A minibinder for a bacterial Roadblock/LAMTOR2 domain-containing protein

The starting design was an 88-residue minibinder that sat along the edge of a β-sheet in a bacterial Roadblock/LAMTOR2 domain-containing protein. Its second strand paired with that edge, while its second helix covered the adjoining hydrophobic surface. All structures and binding effects described here were computed rather than measured.

Target sequence: MYQILSELNKTSGITGSMLVGQDGIVIAADLHSGIQDDTVGALASSIISSVQKSLEMLKQTPLRQVTVEASQGKFFLTDVEVGVLVVTTEPSVNMGLVRLEIKNAAAKLKNR

Starting binder sequence: SRRREVELSPEVERRLDEIADDFARRHGGGRSARPSRITITLEFDDEDGGEVVVVTYRYEFPGVSFSLLDAAELAAEIAEVIVEALAQ

Computed backbone of the complex, before any changes:
Amino acid sequence: MYQILSELNKTSGITGSMLVGQDGIVIAADLHSGIQDDTVGALASSIISSVQKSLEMLKQTPLRQVTVEASQGKFFLTDVEVGVLVVTTEPSVNMGLVRLEIKNAAAKLKNR
Amino acid sequence: SRRREVELSPEVERRLDEIADDFARRHGGGRSARPSRITITLEFDDEDGGEVVVVTYRYEFPGVSFSLLDAAELAAEIAEVIVEALAQ
């Protein structure tokens, strides 16, 4: 798991990655210095857990990904069945490349 | 996979704008010469397996900037409202 995160972080513009369990507990982290793992994990879990509960009650398709683009960086949350893959990036990043590398990492995490 | 964008109703967008405005008042202490933008995108798999349903919300904050973690906090509030609206 950490090896998948470490490889993902080699992508230009990615500043960190983390795998958060469905219960909000950090499974693995390779985040940029100065970002609190527990804070990021709690936010990721809050977003995904709240949305998935509502969708489950309505028997709708589950949430696949949430992307937050802001002036100071970007935040990607991807459902990978065992939990949530969190990726942080610089503000100016190749979105297509980042999305492709996240897709590849997510596939590796799901196929385990 | 095909991507299909779903537009939010004017009523939902107005509610989201109110949430974003309130968030800016609660977190707005810094001034910025540039508008600060946030884009929040939710992607859902279609159960038919061939389509990704996409909902996007954009908001521009005049004269205020946010940390990435503040932006993520706003995204949690926005995502909850979007999902409730789609469930209607």

On the binder's strand, T39, T41 and E43 made backbone hydrogen bonds along target residues R64 to E69, and E43 and D45 formed salt bridges with target R99 and R64, respectively. On the binder's helix, L68, A72, A76 and V83 lay against a surface that included target F75, L43, I47 and V51. Below, residues belong to the binder unless marked as the target's.

The first mutant, T41M with D45E and V83I, was predicted to be neutral. M41 kept the pairing with target T67, which uses only backbone atoms. The longer E45 lost the salt bridge to target R64 but gained a backbone bond to target P62, and I83 retained target V51 while losing L55. The starting sequence remained the working design, the best so far and the basis for the next comparison.

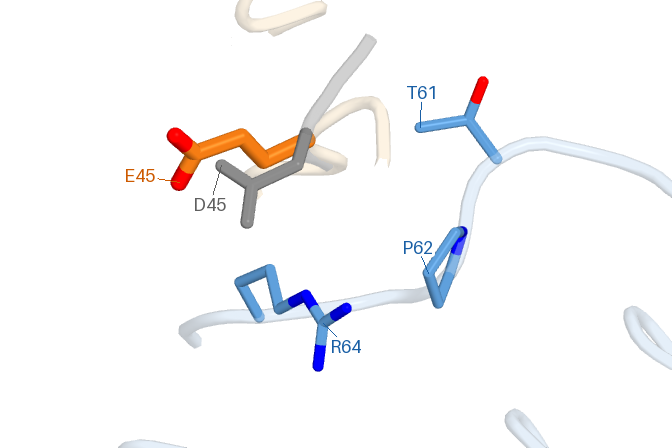
D45E beside target T61, P62 and R64, with the old side chain gray, the new one orange and target residues blue. Dashes in these pictures mark polar contacts in a single prediction; the discussion ignores those that don't recur across predictions.

F44Y, L68E and A72T together came out behind in the prediction. Y44 kept the contacts of phenylalanine, but T72 lost target F75, and E68 placed a charged side chain beside that same ring. Although E68 bonded to the backbone of target G73, this may not have repaid the cost of removing water from polar groups on a hydrophobic surface.

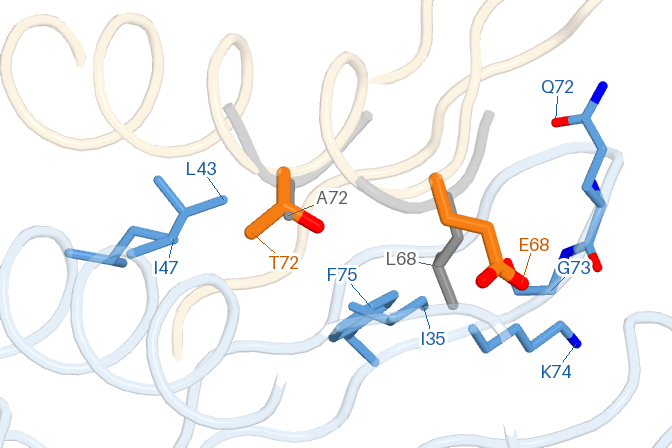
L68E and A72T near target L43, G73 and F75.

The mutant R37E, E43L and D46E was predicted to be tolerated, without gain, and was not kept. L43 gave up the salt bridge to target R99 but preserved the backbone pairing and rested against target Q65, while E46 hydrogen-bonded to target T61. The salt bridge appeared replaceable.

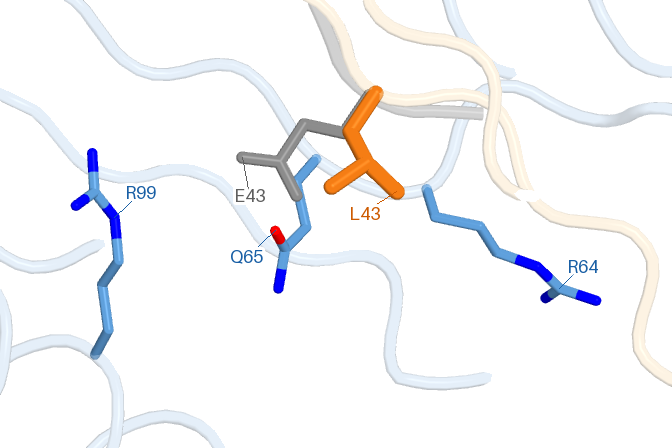
E43L with target R64, Q65 and R99.

Predicted affinity was lower with R37Y, A75F and E80Q. Positions 37 and 80 stayed marginal to the interface. Where the helix residue A75 had met only target V68, phenylalanine also reached target I47 and V66, and I40 displaced I38 as a contact for target V68. The ring may have crowded the junction between helix and strand.

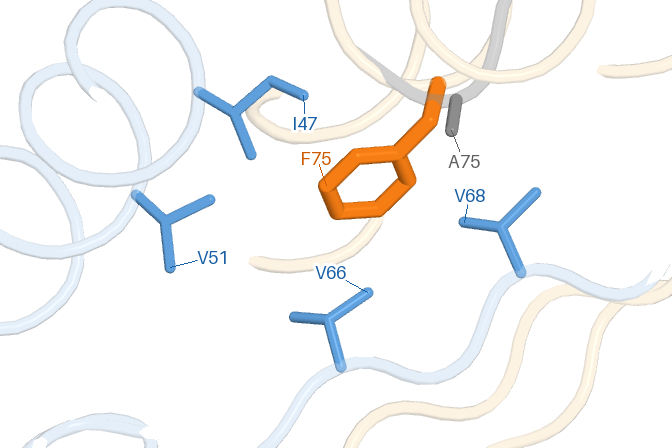
A75F among target I47, V51, V66 and V68.

D45Q, D46S, E47R and V52I left predicted affinity about the same and were set aside. Uncharged Q45 lost the salt bridge to target R64. Possibly in compensation, I52 on the third strand leaned against that arginine, and the loop residue R47 bonded to the backbone of target K59.

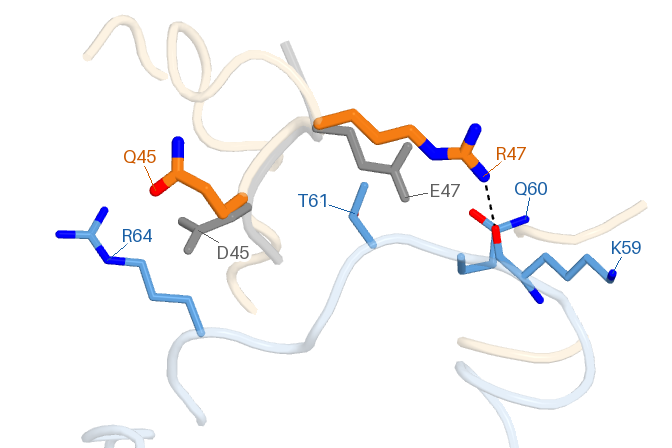
D45Q and E47R near target K59, T61 and R64.

Combining V52I, E73A and V83A was predicted to be neutral, leaving the working design unchanged. I52 again met target R64, and position 73 only grazed target L43 in either form. The smaller A83 lost target L55 but kept V51, suggesting that this part of the helix did not need valine's bulk.

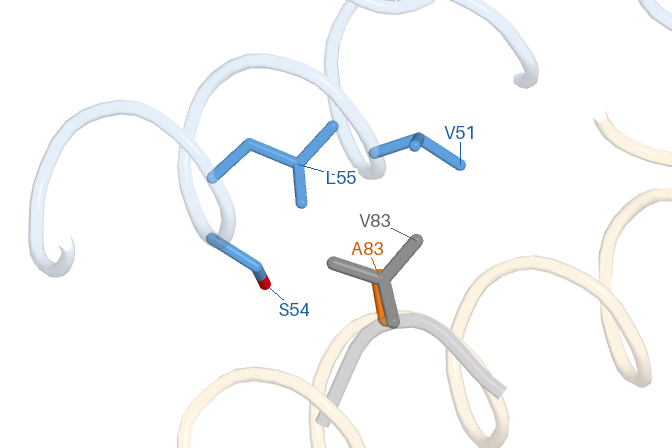
V83A facing target V51, S54 and L55.

The mutant I40V, A72L and V83A came out ahead in the prediction and became the working design. L72 retained target L43 and F75 and extended to I47, plausibly filling hydrophobic space between the target's helix and sheet. V40 made little contact, and A83 again lost target L55. Elsewhere, R37 gained a backbone bond to target S71, and L42 exchanged target L63 for V51. A72L seemed the likeliest contributor, though it was not tested alone.

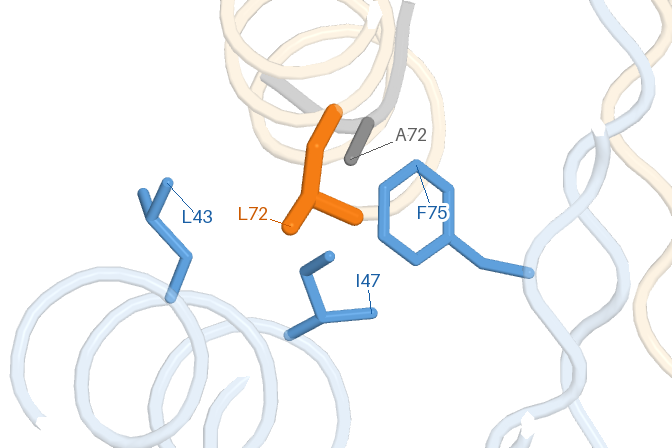
A72L among target L43, I47 and F75.

On this background, E43L, D45E and E47R were predicted to be tolerated but no better, and were dropped. The salt bridge to target R99 disappeared, and R47 brought a like charge near target R64. Positions 43 and 45 nevertheless kept their backbone pairing, which may have mattered more than the surrounding charges.

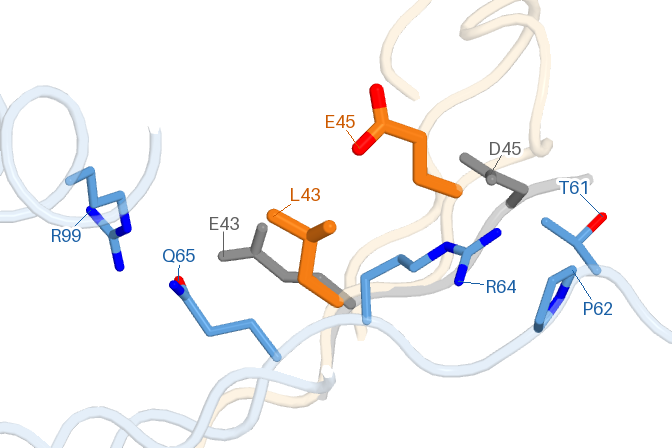
E43L and D45E with target P62, R64, Q65 and R99.

E43D, E47Q, A79S and E80A came out level in the prediction and were not adopted. The shorter D43 no longer reached target R99 but stayed paired with target R64 and Q65. The other changes involved residues that had only brushed the target, consistent with the lack of effect.

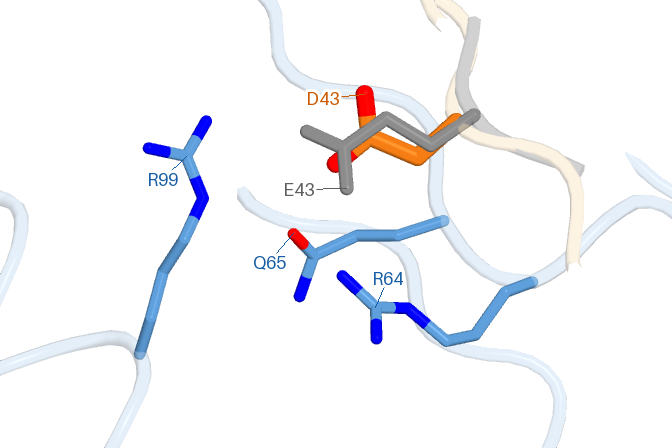
E43D beside target R64, Q65 and R99.

With F44Q, D45Q and A76V, predicted affinity was essentially unchanged, so the working design stood. Q44 traded hydrophobic contact with target L55 and L63 for a hydrogen bond to the backbone of target T61, and Q45 bonded to the backbone of target L63. These polar contacts may have offset the missing ring. V76 kept alanine's contact with target I47, although L72 lost its own.

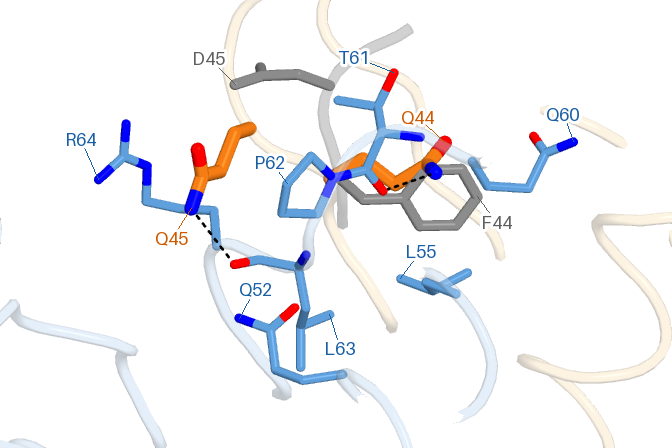
F44Q and D45Q near target L55, T61, P62 and L63.

The set E47W, L72M and A75L was predicted to be deleterious. W47 met target P62, M72 exchanged target I47 for V40, and L75 spread from target V68 onto I47, V66 and F75. Meanwhile, R37 and F66 lost their backbone bonds to target S71 and Q72. Extra bulk at position 75 may again have disturbed the neighboring fit.

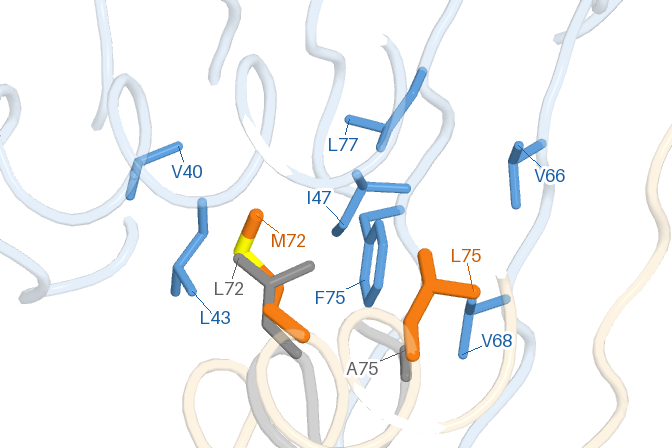
L72M and A75L among target V40, I47, V68 and F75.

Predicted affinity was far lower for D45T, E47Y, L69F and A83I. T45 moved its backbone pairing from target P62 to T61 and lost target R64, while Y47 settled against target K59. On the helix, F69 and I83 both widened their contacts. Rearrangement at the strand's end was a possible cause, but the contacts did not clearly explain so large a loss.

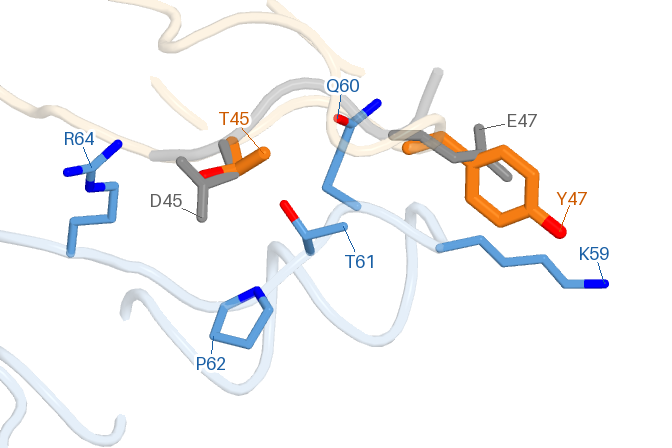
D45T and E47Y beside target K59, T61, P62 and R64.

I38Y, T39S, L69F and L86Y were predicted to be advantageous, and all entered the working design. F69 left target I35 for the helical surface of target T39, V40 and L43. Y38 added target A70 to its contact with V68, and Y86 rested on target L58, which leucine had only skimmed. S39 kept its backbone pairing with target E69 and added a side-chain hydrogen bond. Broader aromatic coverage probably helped, although no single change could be credited.

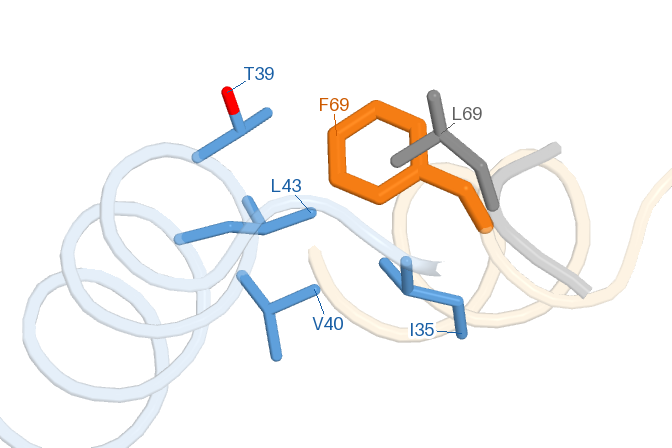
L69F with target I35, T39, V40 and L43.

The mutant R37Y, S39K, E43A and E80D came out far behind in the prediction. The binder shifted, taking positions 39 and 43 out of steady contact, and V55 replaced T41 as the partner of target T67. D80 gained a hydrogen bond to target S50, but the original strand pairing was gone. Since losing the salt bridge at position 43 had been tolerated before, that loss alone was an unlikely explanation.

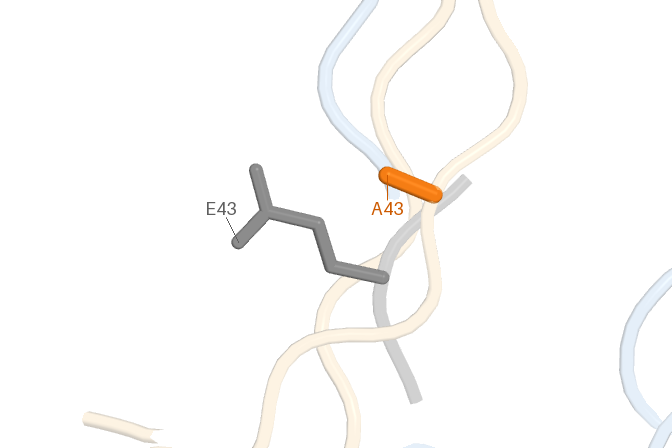
E43A, with the old binder laid onto the new pose and no target residue close enough to draw.

Together, F44I, L68P, A71Y and A83F were predicted to be severely damaging. I44 lost the close fit against target L55 and L63, and P68 kept target F75 but lost Q72 and G73. F66 also stopped leaning on target Q72. New contacts from Y71 to target A70 and from F83 to target S54 apparently could not make up for losses at both ends of the interface.

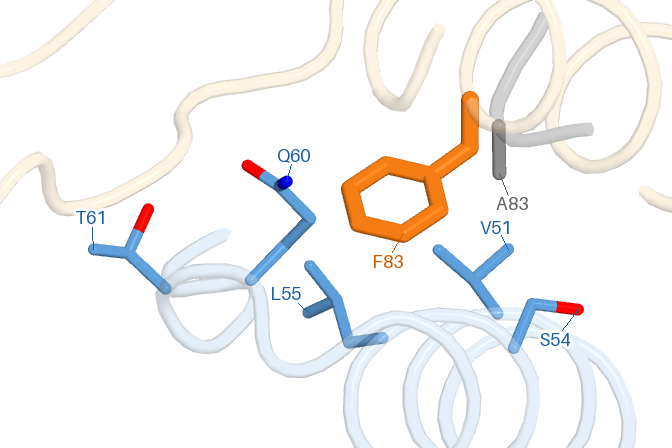
A83F facing target V51, S54 and L55.

S36P, Y38F, L68E and E84W lowered predicted affinity. Without the hydroxyl, F38 no longer reached target A70, while positions 36 and 84 remained peripheral. E68 kept only target F75, losing Q72 and G73, which again suggested that a carboxylate suited this site less well than leucine.

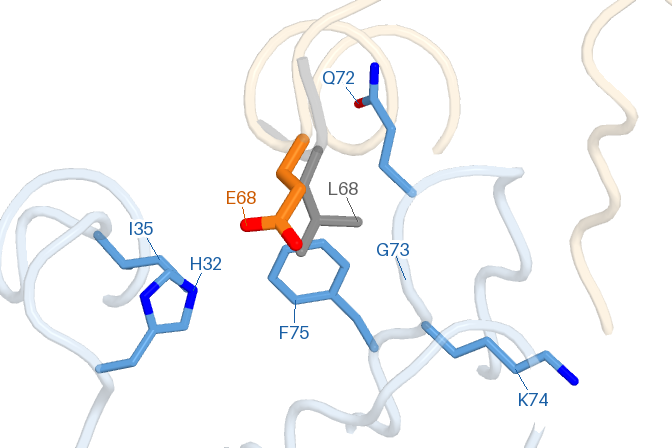
L68E near target Q72, G73, K74 and F75.

The mutant L72F, A75V and E80Q was predicted to be deleterious. F72 reached target V40, A44 and L77 but lost I47, V75 added target F75, and Q80 hydrogen-bonded to target S54. Nearby, F69 lost target V40 and L42 lost target V51. The enlarged side chains at 72 and 75 may have overfilled the space beneath the helix.

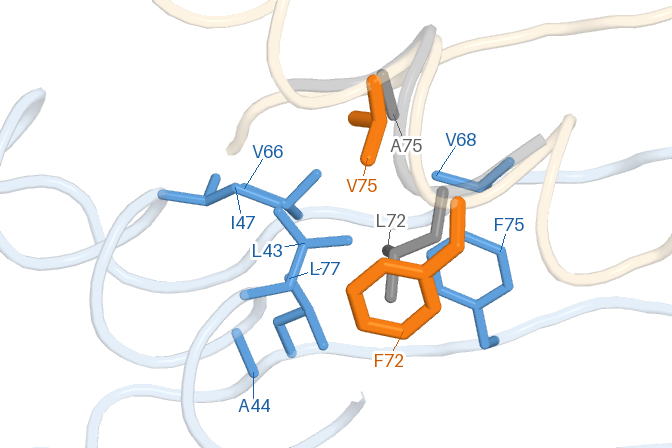
L72F and A75V among target L43, I47, V68 and F75.

The best design overall carried I38Y, T39S, I40V, L69F, A72L, V83A and L86Y. It came out far ahead of the start in the prediction, with a confidently modelled interface.

Final binder sequence: SRRREVELSPEVERRLDEIADDFARRHGGGRSARPSRYSVTLEFDDEDGGEVVVVTYRYEFPGVSFSLFDALELAAEIAEVIAEAYAQ

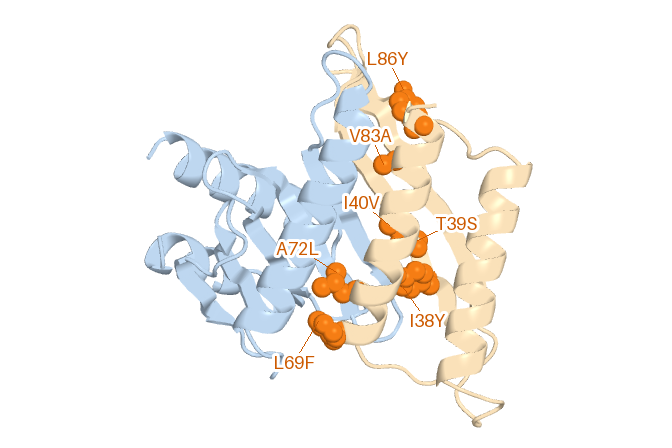
The final complex, with the target pale blue, the binder pale orange and side chains that differ from the start as orange spheres.

The predictions favored a binder that extended the target's sheet through backbone bonds at positions 39, 41, 43 and 45, with hydrophobic L42 and F44 covering target V51, V66, L55 and L63. The salt bridges were replaceable, and even F44 could give way to glutamine in a mutant that gained hydrogen bonds. Mutants that displaced the strand pairing fell far behind.

Around that strand, the predictions favored leucines at 68 and 72 against target F75, alanine at 75 over target V68, and aromatic residues at 38, 69 and 86 toward target A70, V40 and L58, respectively. Alanine sufficed at 76 and 83. Because the changes came in groups, these preferences remained inferences. The most consistent things to avoid were glutamate or proline at 68 and larger side chains at 75, where every enlargement added contacts yet accompanied lower predicted affinity.